Engineer: The target is a phosphotransferase from Nocardia: MRSHHPIPSKRTWTRGDQCDPSGVQLTDHEAHELMERVRALEPDFRGHYMENYRVQTSVGDALLRRARTDVFSGYDPRMMPESDALIAARHRGVNVPEVLYAADSYLIERYLCGSLPSMAGSDPLSWLTDLLSQVQAMQSHPAPASPLSSVYEWQNWMAHFLSSLYAELPQRHTDRIAYLGVPPLDAFWRPDSAQSARRLVLVHADLHPDNLLVADDGVWILDWELAQVADPVWEAAVSLHRTPWPDLAMESQASAMWLHVLDSTEDVAVDELLVQYRGLETWKSLLVDSWRYPEAIASDPSCLDSCVRSFHVKLAEGARRFGCTSLSTSEVRQLLQNWAAT

The starting minibinder is: MRLSLEEAFRESAIAFVRRLSAQARSMSDRSLAYYIRQLRRFLGRQGDADLLDELRRRVDDLRDGRGDRRAVERFLRRLLRSASRSARRRRRR

Predicted structure:
Amino acid sequence: MRSHHPIPSKRTWTRGDQCDPSGVQLTDHEAHELMERVRALEPDFRGHYMENYRVQTSVGDALLRRARTDVFSGYDPRMMPESDALIAARHRGVNVPEVLYAADSYLIERYLCGSLPSMAGSDPLSWLTDLLSQVQAMQSHPAPASPLSSVYEWQNWMAHFLSSLYAELPQRHTDRIAYLGVPPLDAFWRPDSAQSARRLVLVHADLHPDNLLVADDGVWILDWELAQVADPVWEAAVSLHRTPWPDLAMESQASAMWLHVLDSTEDVAVDELLVQYRGLETWKSLLVDSWRYPEAIASDPSCLDSCVRSFHVKLAEGARRFGCTSLSTSEVRQLLQNWAAT
Amino acid sequence: MRLSLEEAFRESAIAFVRRLSAQARSMSDRSLAYYIRQLRRFLGRQGDADLLDELRRRVDDLRDGRGDRRAVERFLRRLLRSASRSARRRRRR
Repeated sequence: MRSHHPIPSKRTWTRGDQCDPSGVQLTDHEAHELMERVRALEPDFRGHYMENYRVQTSVGDALLRRARTDVFSGYDPRMMPESDALIAARHRGVNVPEVLYAADSYLIERYLCGSLPSMAGSDPLSWLTDLLSQVQAMQSHPAPASPLSSVYEWQNWMAHFLSSLYAELPQRHTDRIAYLGVPPLDAFWRPDSAQSARRLVLVHADLHPDNLLVADDGVWILDWELAQVADPVWEAAVSLHRTPWPDLAMESQASAMWLHVLDSTEDVAVDELLVQYRGLETWKSLLVDSWRYPEAIASDPSCLDSCVRSFHVKLAEGARRFGCTSLSTSEVRQLLQNWAAT
Repeated sequence: MRLSLEEAFRESAIAFVRRLSAQARSMSDRSLAYYIRQLRRFLGRQGDADLLDELRRRVDDLRDGRGDRRAVERFLRRLLRSASRSARRRRRR
């Protein structure tokens, strides 16, 4: 299941002259008043980690974004402020919302309108073509300032994050992981110092269709809360893993398009690394969803079928990639129902 | 020859502190505060927990407009020295 809950699929925004001025900011007073107003409101929509409020400001429609307090936020690493990521991406030629105000606990950005990408019809990957041209532009620039400076250092940071996530699971979740046969990270992956030649770049780290808007002038990229300075191959792995591909043929085509952007056509080493990083995403998904799916089902039993389908696919991938248990759809259903009841 | 995962992480953590200290002047106060909070979560109790708490308080002051940025940079260098001494002791054993 994607945890991006239903929001209006049609967002509309007039991009006129307001897209040119990058220095427009709200006053502290206006931003504080907007934040106080939204405290009493239900958000217009929620993502995995963020609440979103459409607000009117002195400079037009905006989106106020703040962290949810009702969910665990540590399933993904957080390496840089979202506002810094938006500013850096915009300077690198990426279509992103303008930042209107940034605070420690919330962000106000220009409201954007558009349609979600569709993989139906005669050109089902046109959104990916546009997205990849922007990714290529972004990655051609030097990365923003970062405490990490090499692929090996970044890999060590990721290995530590993933190992800590595994080690911090509550005992009953550890029992679930053991039941599934999901191994410790170092049993199937470790940082490789031979990867030192490739530069780190700014990445979004959560590129999937629900974070995109298609407009007349191209694709716009939203929700930069997970942005980081990282190995460019990681961007591809996350995007390929988190996108609900209609079939394997389309996924294979998208993978080939990503490898082309990574300057890895005919470079087997980058191909192998992409496989490794996708394995990391599958591994993390099994850790997270063994907790998150039972909680979702307990809260809303109508999501059972989608959780079963998603978890079954991930287990099948885990069986191939690192030897965890493969279960039938009916076995997955019974398992998730049992976990939701406890 | 090959470092364990824990040893490789410790070396990465020392490098992380070193680069954060070197890059602090090129960061906004908000970015610096963000990275120091991540550093506290990431390193745990390596070296000097009191120093990390002191850094957190000074960073909060920066965000509130009461801060002394040079003091934050000075404390990052102290943390680096503490982490480096700990790493050298472990290698000699």

Analyst: All structures and binding effects here are predicted from computer-generated models of the interface, not measured.

Engineer: Should the design with R30N and Y34E bind worse than the starting sequence?

Analyst: No, it is predicted to bind about the same, so neither mutation is kept. Both sit in the binder's second helix. R30 lies against target A102 and hydrogen-bonds to its backbone, whereas N30 only grazes target P81. Y34 covers the target loop from R78 to P81, while E34 reaches just M80 and P81. The lost contacts appear dispensable here.

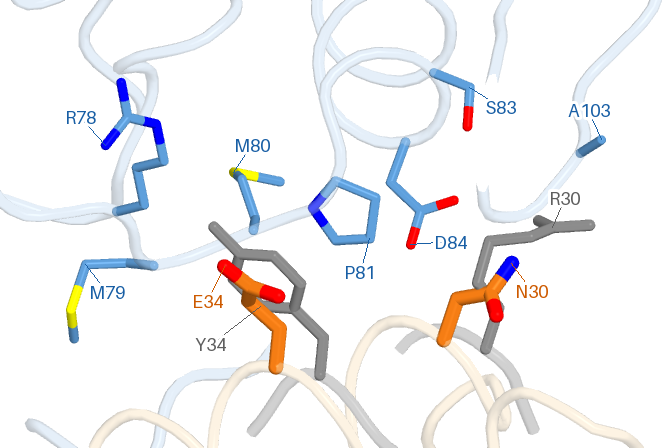
R30N and Y34E near target R78 to P81, S83 and D84, with old side chains gray, new ones orange and target residues blue. Each close-up shows one of several predicted models, with close polar atoms joined by dashes; only those that persist from model to model count as bonds in the text.

Engineer: Would ordering F9E with G44R give me a better predicted binder?

Analyst: Yes, a far better one in the model, and it becomes the parent sequence. In the first helix, E9 rests against target H160, as F9 does. In the second, G44 makes no steady contact, but R44 forms a salt bridge with target E168. That charge pair is a plausible source of the gain, though neither mutation appears alone, so the credit stays shared.

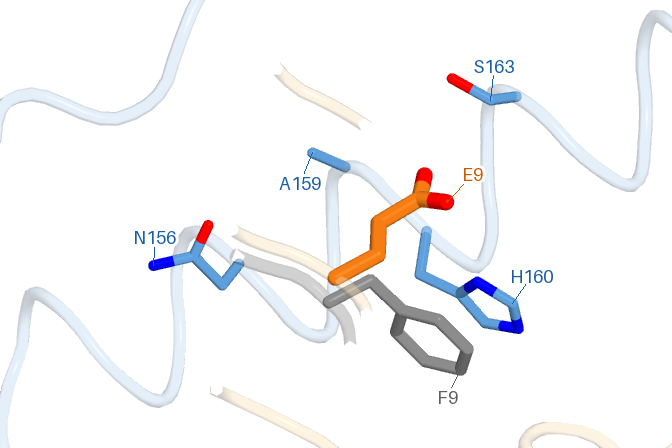
F9E beside target N156, A159, H160 and S163.

Engineer: Does R19I increase binding, decrease it or leave it unchanged?

Analyst: Predicted binding decreases sharply. R19, in the first helix, lies against target P147 and S149 and forms a salt bridge with E153. With isoleucine, the model cannot place the binder reliably. The site probably needs a side chain that can make polar contacts.

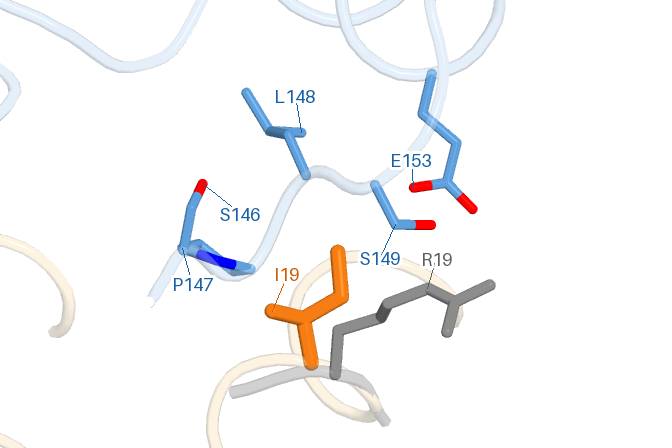
R19I overlaid on the parent's pose, near target P147, S149 and E153.

Engineer: Does R19H give better predicted affinity than the parent sequence has?

Analyst: Yes, better computed affinity, and this is the new parent sequence. H19 keeps the packing against target P147 and S149, and trades the salt bridge for hydrogen bonds to S149 and E153. A polar group seems sufficient without a full charge, and the compact ring may fit better than flexible arginine.

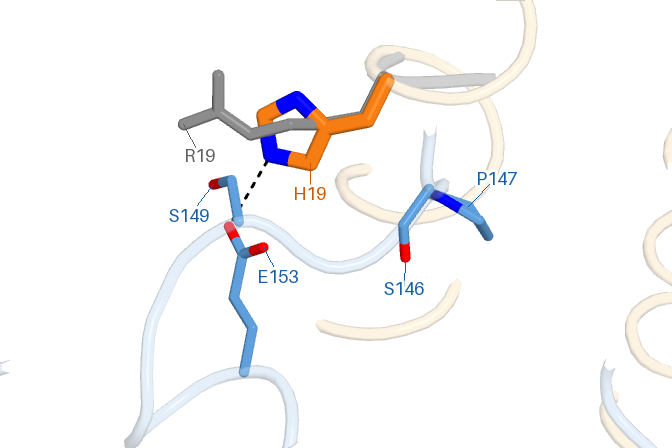
R19H among target S146, P147, S149 and E153.

Engineer: I only have budget for designs expected to improve binding. Does Y34H qualify?

Analyst: It doesn't; predicted binding is flat, so Y34 stays. The smaller ring loses target R78 but still covers M79, M80 and P81, which is apparently enough.

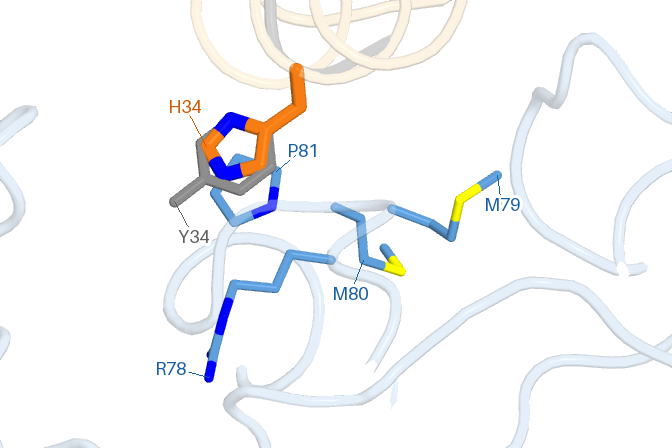
Y34H against target R78, M79, M80 and P81.

Engineer: Is F42N a favourable change?

Analyst: No, it is predicted to be unfavourable. F42, in the second helix, sits against target W157 and H160, and its backbone hydrogen-bonds to H160. N42 retains all of that, so the contacts alone don't explain the drop. A small amide presumably covers those two rings less well than phenylalanine does.

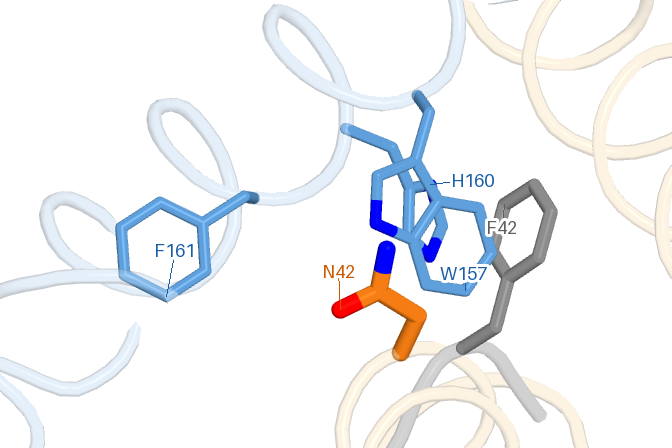
F42N near target W157, H160 and F161.

Engineer: Should F42V bind worse than the parent sequence?

Analyst: Yes, worse in the prediction. V42 still touches target W157 and H160 but loses the backbone hydrogen bond. Since both a polar and a hydrophobic replacement fall short, size or aromatic character probably matters here, and F42 stays.

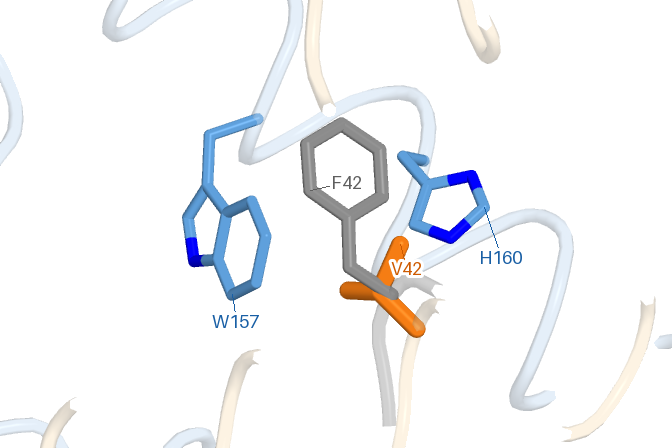
F42V beside target W157 and H160.

Engineer: Would ordering R41L get me a better predicted binder?

Analyst: Yes, a better one as modelled, and it becomes the parent sequence. R41, in the second helix, leans on target F161, while L41 has no steady target contact. The contacts don't account for the gain. Removing a charge from beside a hydrophobic residue might help, but that is conjecture.

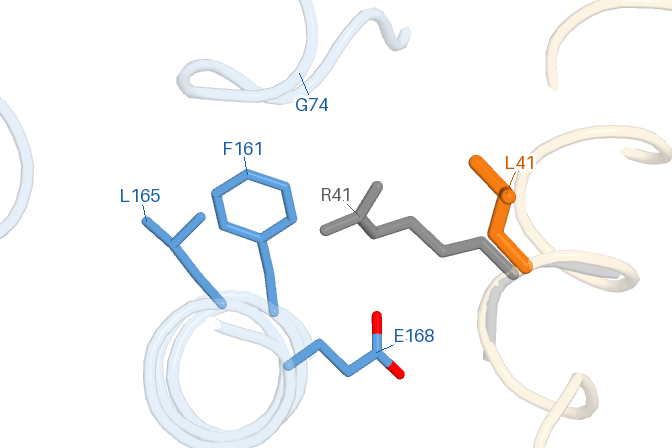
R41L near target G74, F161, L165 and E168.

Engineer: How would you classify the effect of E6K on binding?

Analyst: Essentially unchanged in the prediction, so E6 stays. This binder loop position makes no steady target contact with either residue, which probably explains why reversing its charge matters so little.

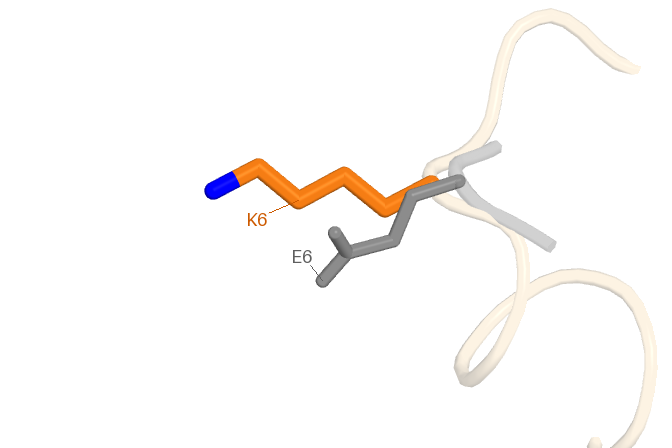
E6K, with no target residue close enough to draw.

Engineer: Do Q23M and Y34H together improve predicted affinity?

Analyst: No, computed affinity is poorer, and both are dropped. Q23, in the first helix, touches target A145 and hydrogen-bonds to the backbone of S146. M23 lies along A145, S146 and P147 but cannot donate that bond, and binder L20 and M27 lose their contacts with the same loop. H34 again gives up target R78. Y34H alone is neutral in an earlier parent, so Q23M is the likelier cause.

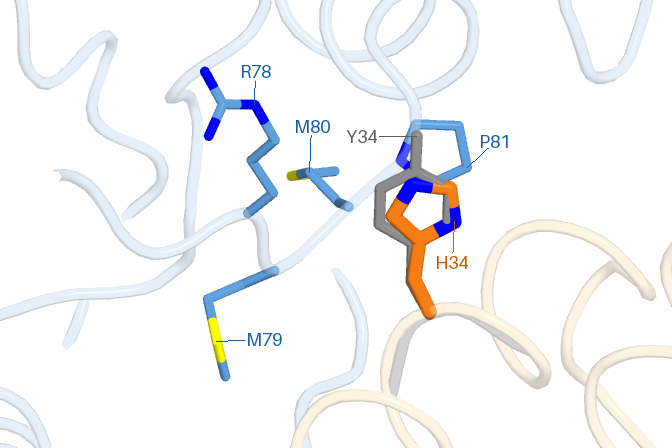
Y34H, one of the two mutations, beside target R78 to P81.

Engineer: Does Y34H with Y35L qualify for my budget?

Analyst: It doesn't; predicted binding goes down steeply. In the parent sequence, Y34 covers target R78 to P81, while its helix neighbour Y35 spans M79, S146 and P147, linking two target loops. With both replaced, no dependable binding pose emerges. The earlier tolerance of Y34H points toward Y35L, though this design cannot separate them.

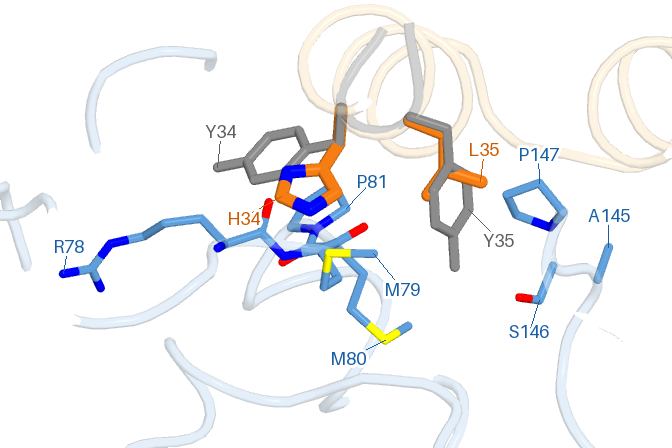
Y34H and Y35L overlaid on the parent's pose, near target R78 to P81 and A145 to P147.

Engineer: Is H19R with Q23M favourable?

Analyst: No, the model finds it strongly unfavourable. R19 regains the salt bridge with target E153 and hydrogen-bonds to S149 and the P147 backbone. However, M23 again lacks the bond to target S146, and binder L20 and M27 again lose contact with that loop. The pair undoes an earlier gain and repeats a suspect mutation, so both may contribute, however good arginine's contacts look.

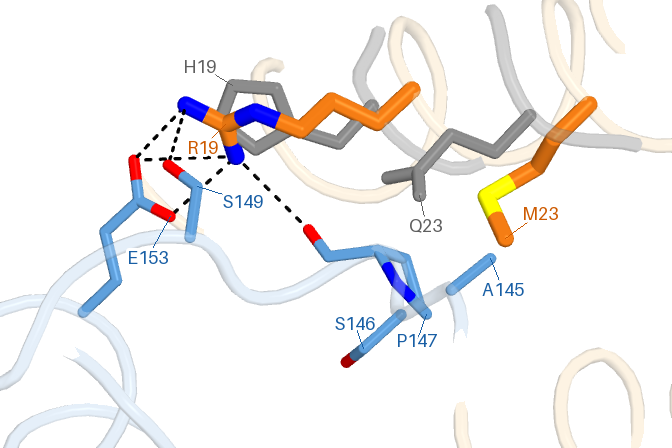
H19R and Q23M along target A145, S146, P147, S149 and E153.

Engineer: Should Y35L alone bind worse than the parent sequence?

Analyst: Yes, it is expected to bind far worse. The model again cannot settle on a pose, so this mutation is enough to reproduce the loss seen with Y34H and Y35L. Leucine probably lacks the reach and flat surface that let tyrosine span target M79, S146 and P147.

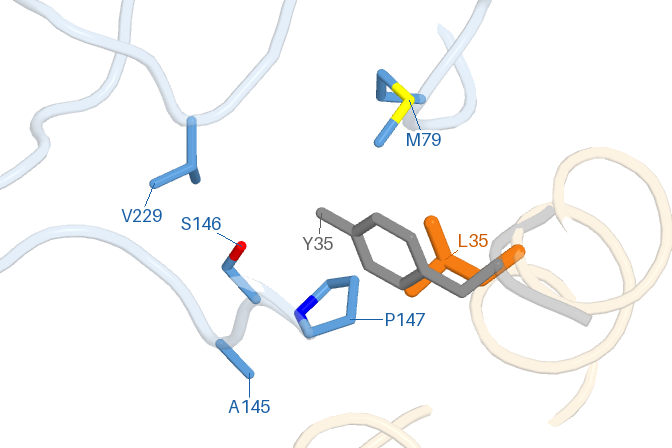
Y35L near target M79, A145, S146, P147 and V229.

Engineer: Would ordering F16H give me a better predicted binder?

Analyst: No, a far worse one in the model. F16, in the first helix, nestles against target P147, L148 and W157, and with histidine the binder has no reliable placement. That patch is hydrophobic, so a smaller, polar ring is likely a poor match.

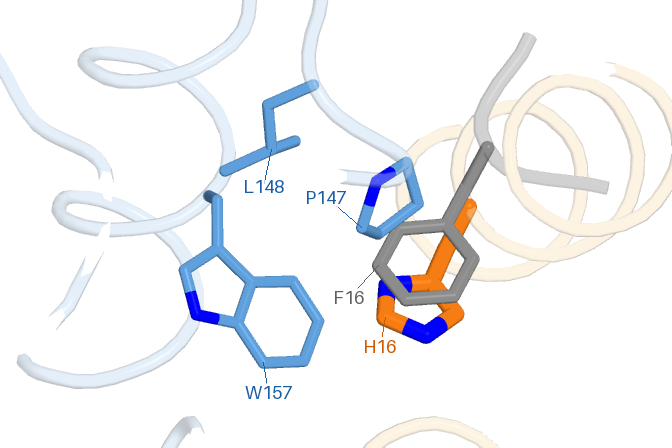
F16H beside target P147, L148 and W157.

Engineer: Which design is best overall?

Analyst: The one carrying F9E, R19H, R41L and G44R. It is predicted to bind far better than the start, with a confidently modelled interface.

Its sequence is: MRLSLEEAERESAIAFVRHLSAQARSMSDRSLAYYIRQLRLFLRRQGDADLLDELRRRVDDLRDGRGDRRAVERFLRRLLRSASRSARRRRRR

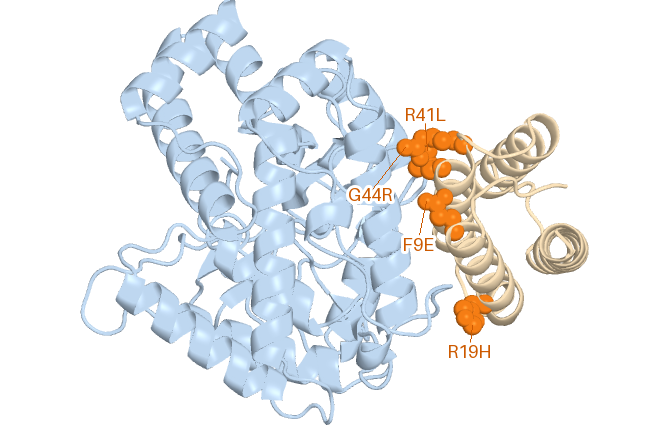
The final complex, with the target pale blue, the binder pale orange and the side chains that differ from the start as orange spheres.

Engineer: What does this target want from a binder?

Analyst: The predictions favor large aromatic side chains at three binder positions: F16 against target P147, L148 and W157, Y35 across M79, S146 and P147, and F42 against W157 and H160.

Around them, they favor matched polar groups. Binder H19 hydrogen-bonds to target S149 and E153, and Q23 to the S146 backbone. Binder E9 and R44, supported only as a pair, supply a hydrogen bond to target H160 and a salt bridge to E168 in the final model. Leucine is preferred to arginine at binder position 41, for unclear reasons.

Binder positions 6, 30 and 34 look more forgiving. The changes to avoid, on these predictions, are shrinking the three aromatic anchors and putting a nonpolar side chain at position 19, or probably at 23.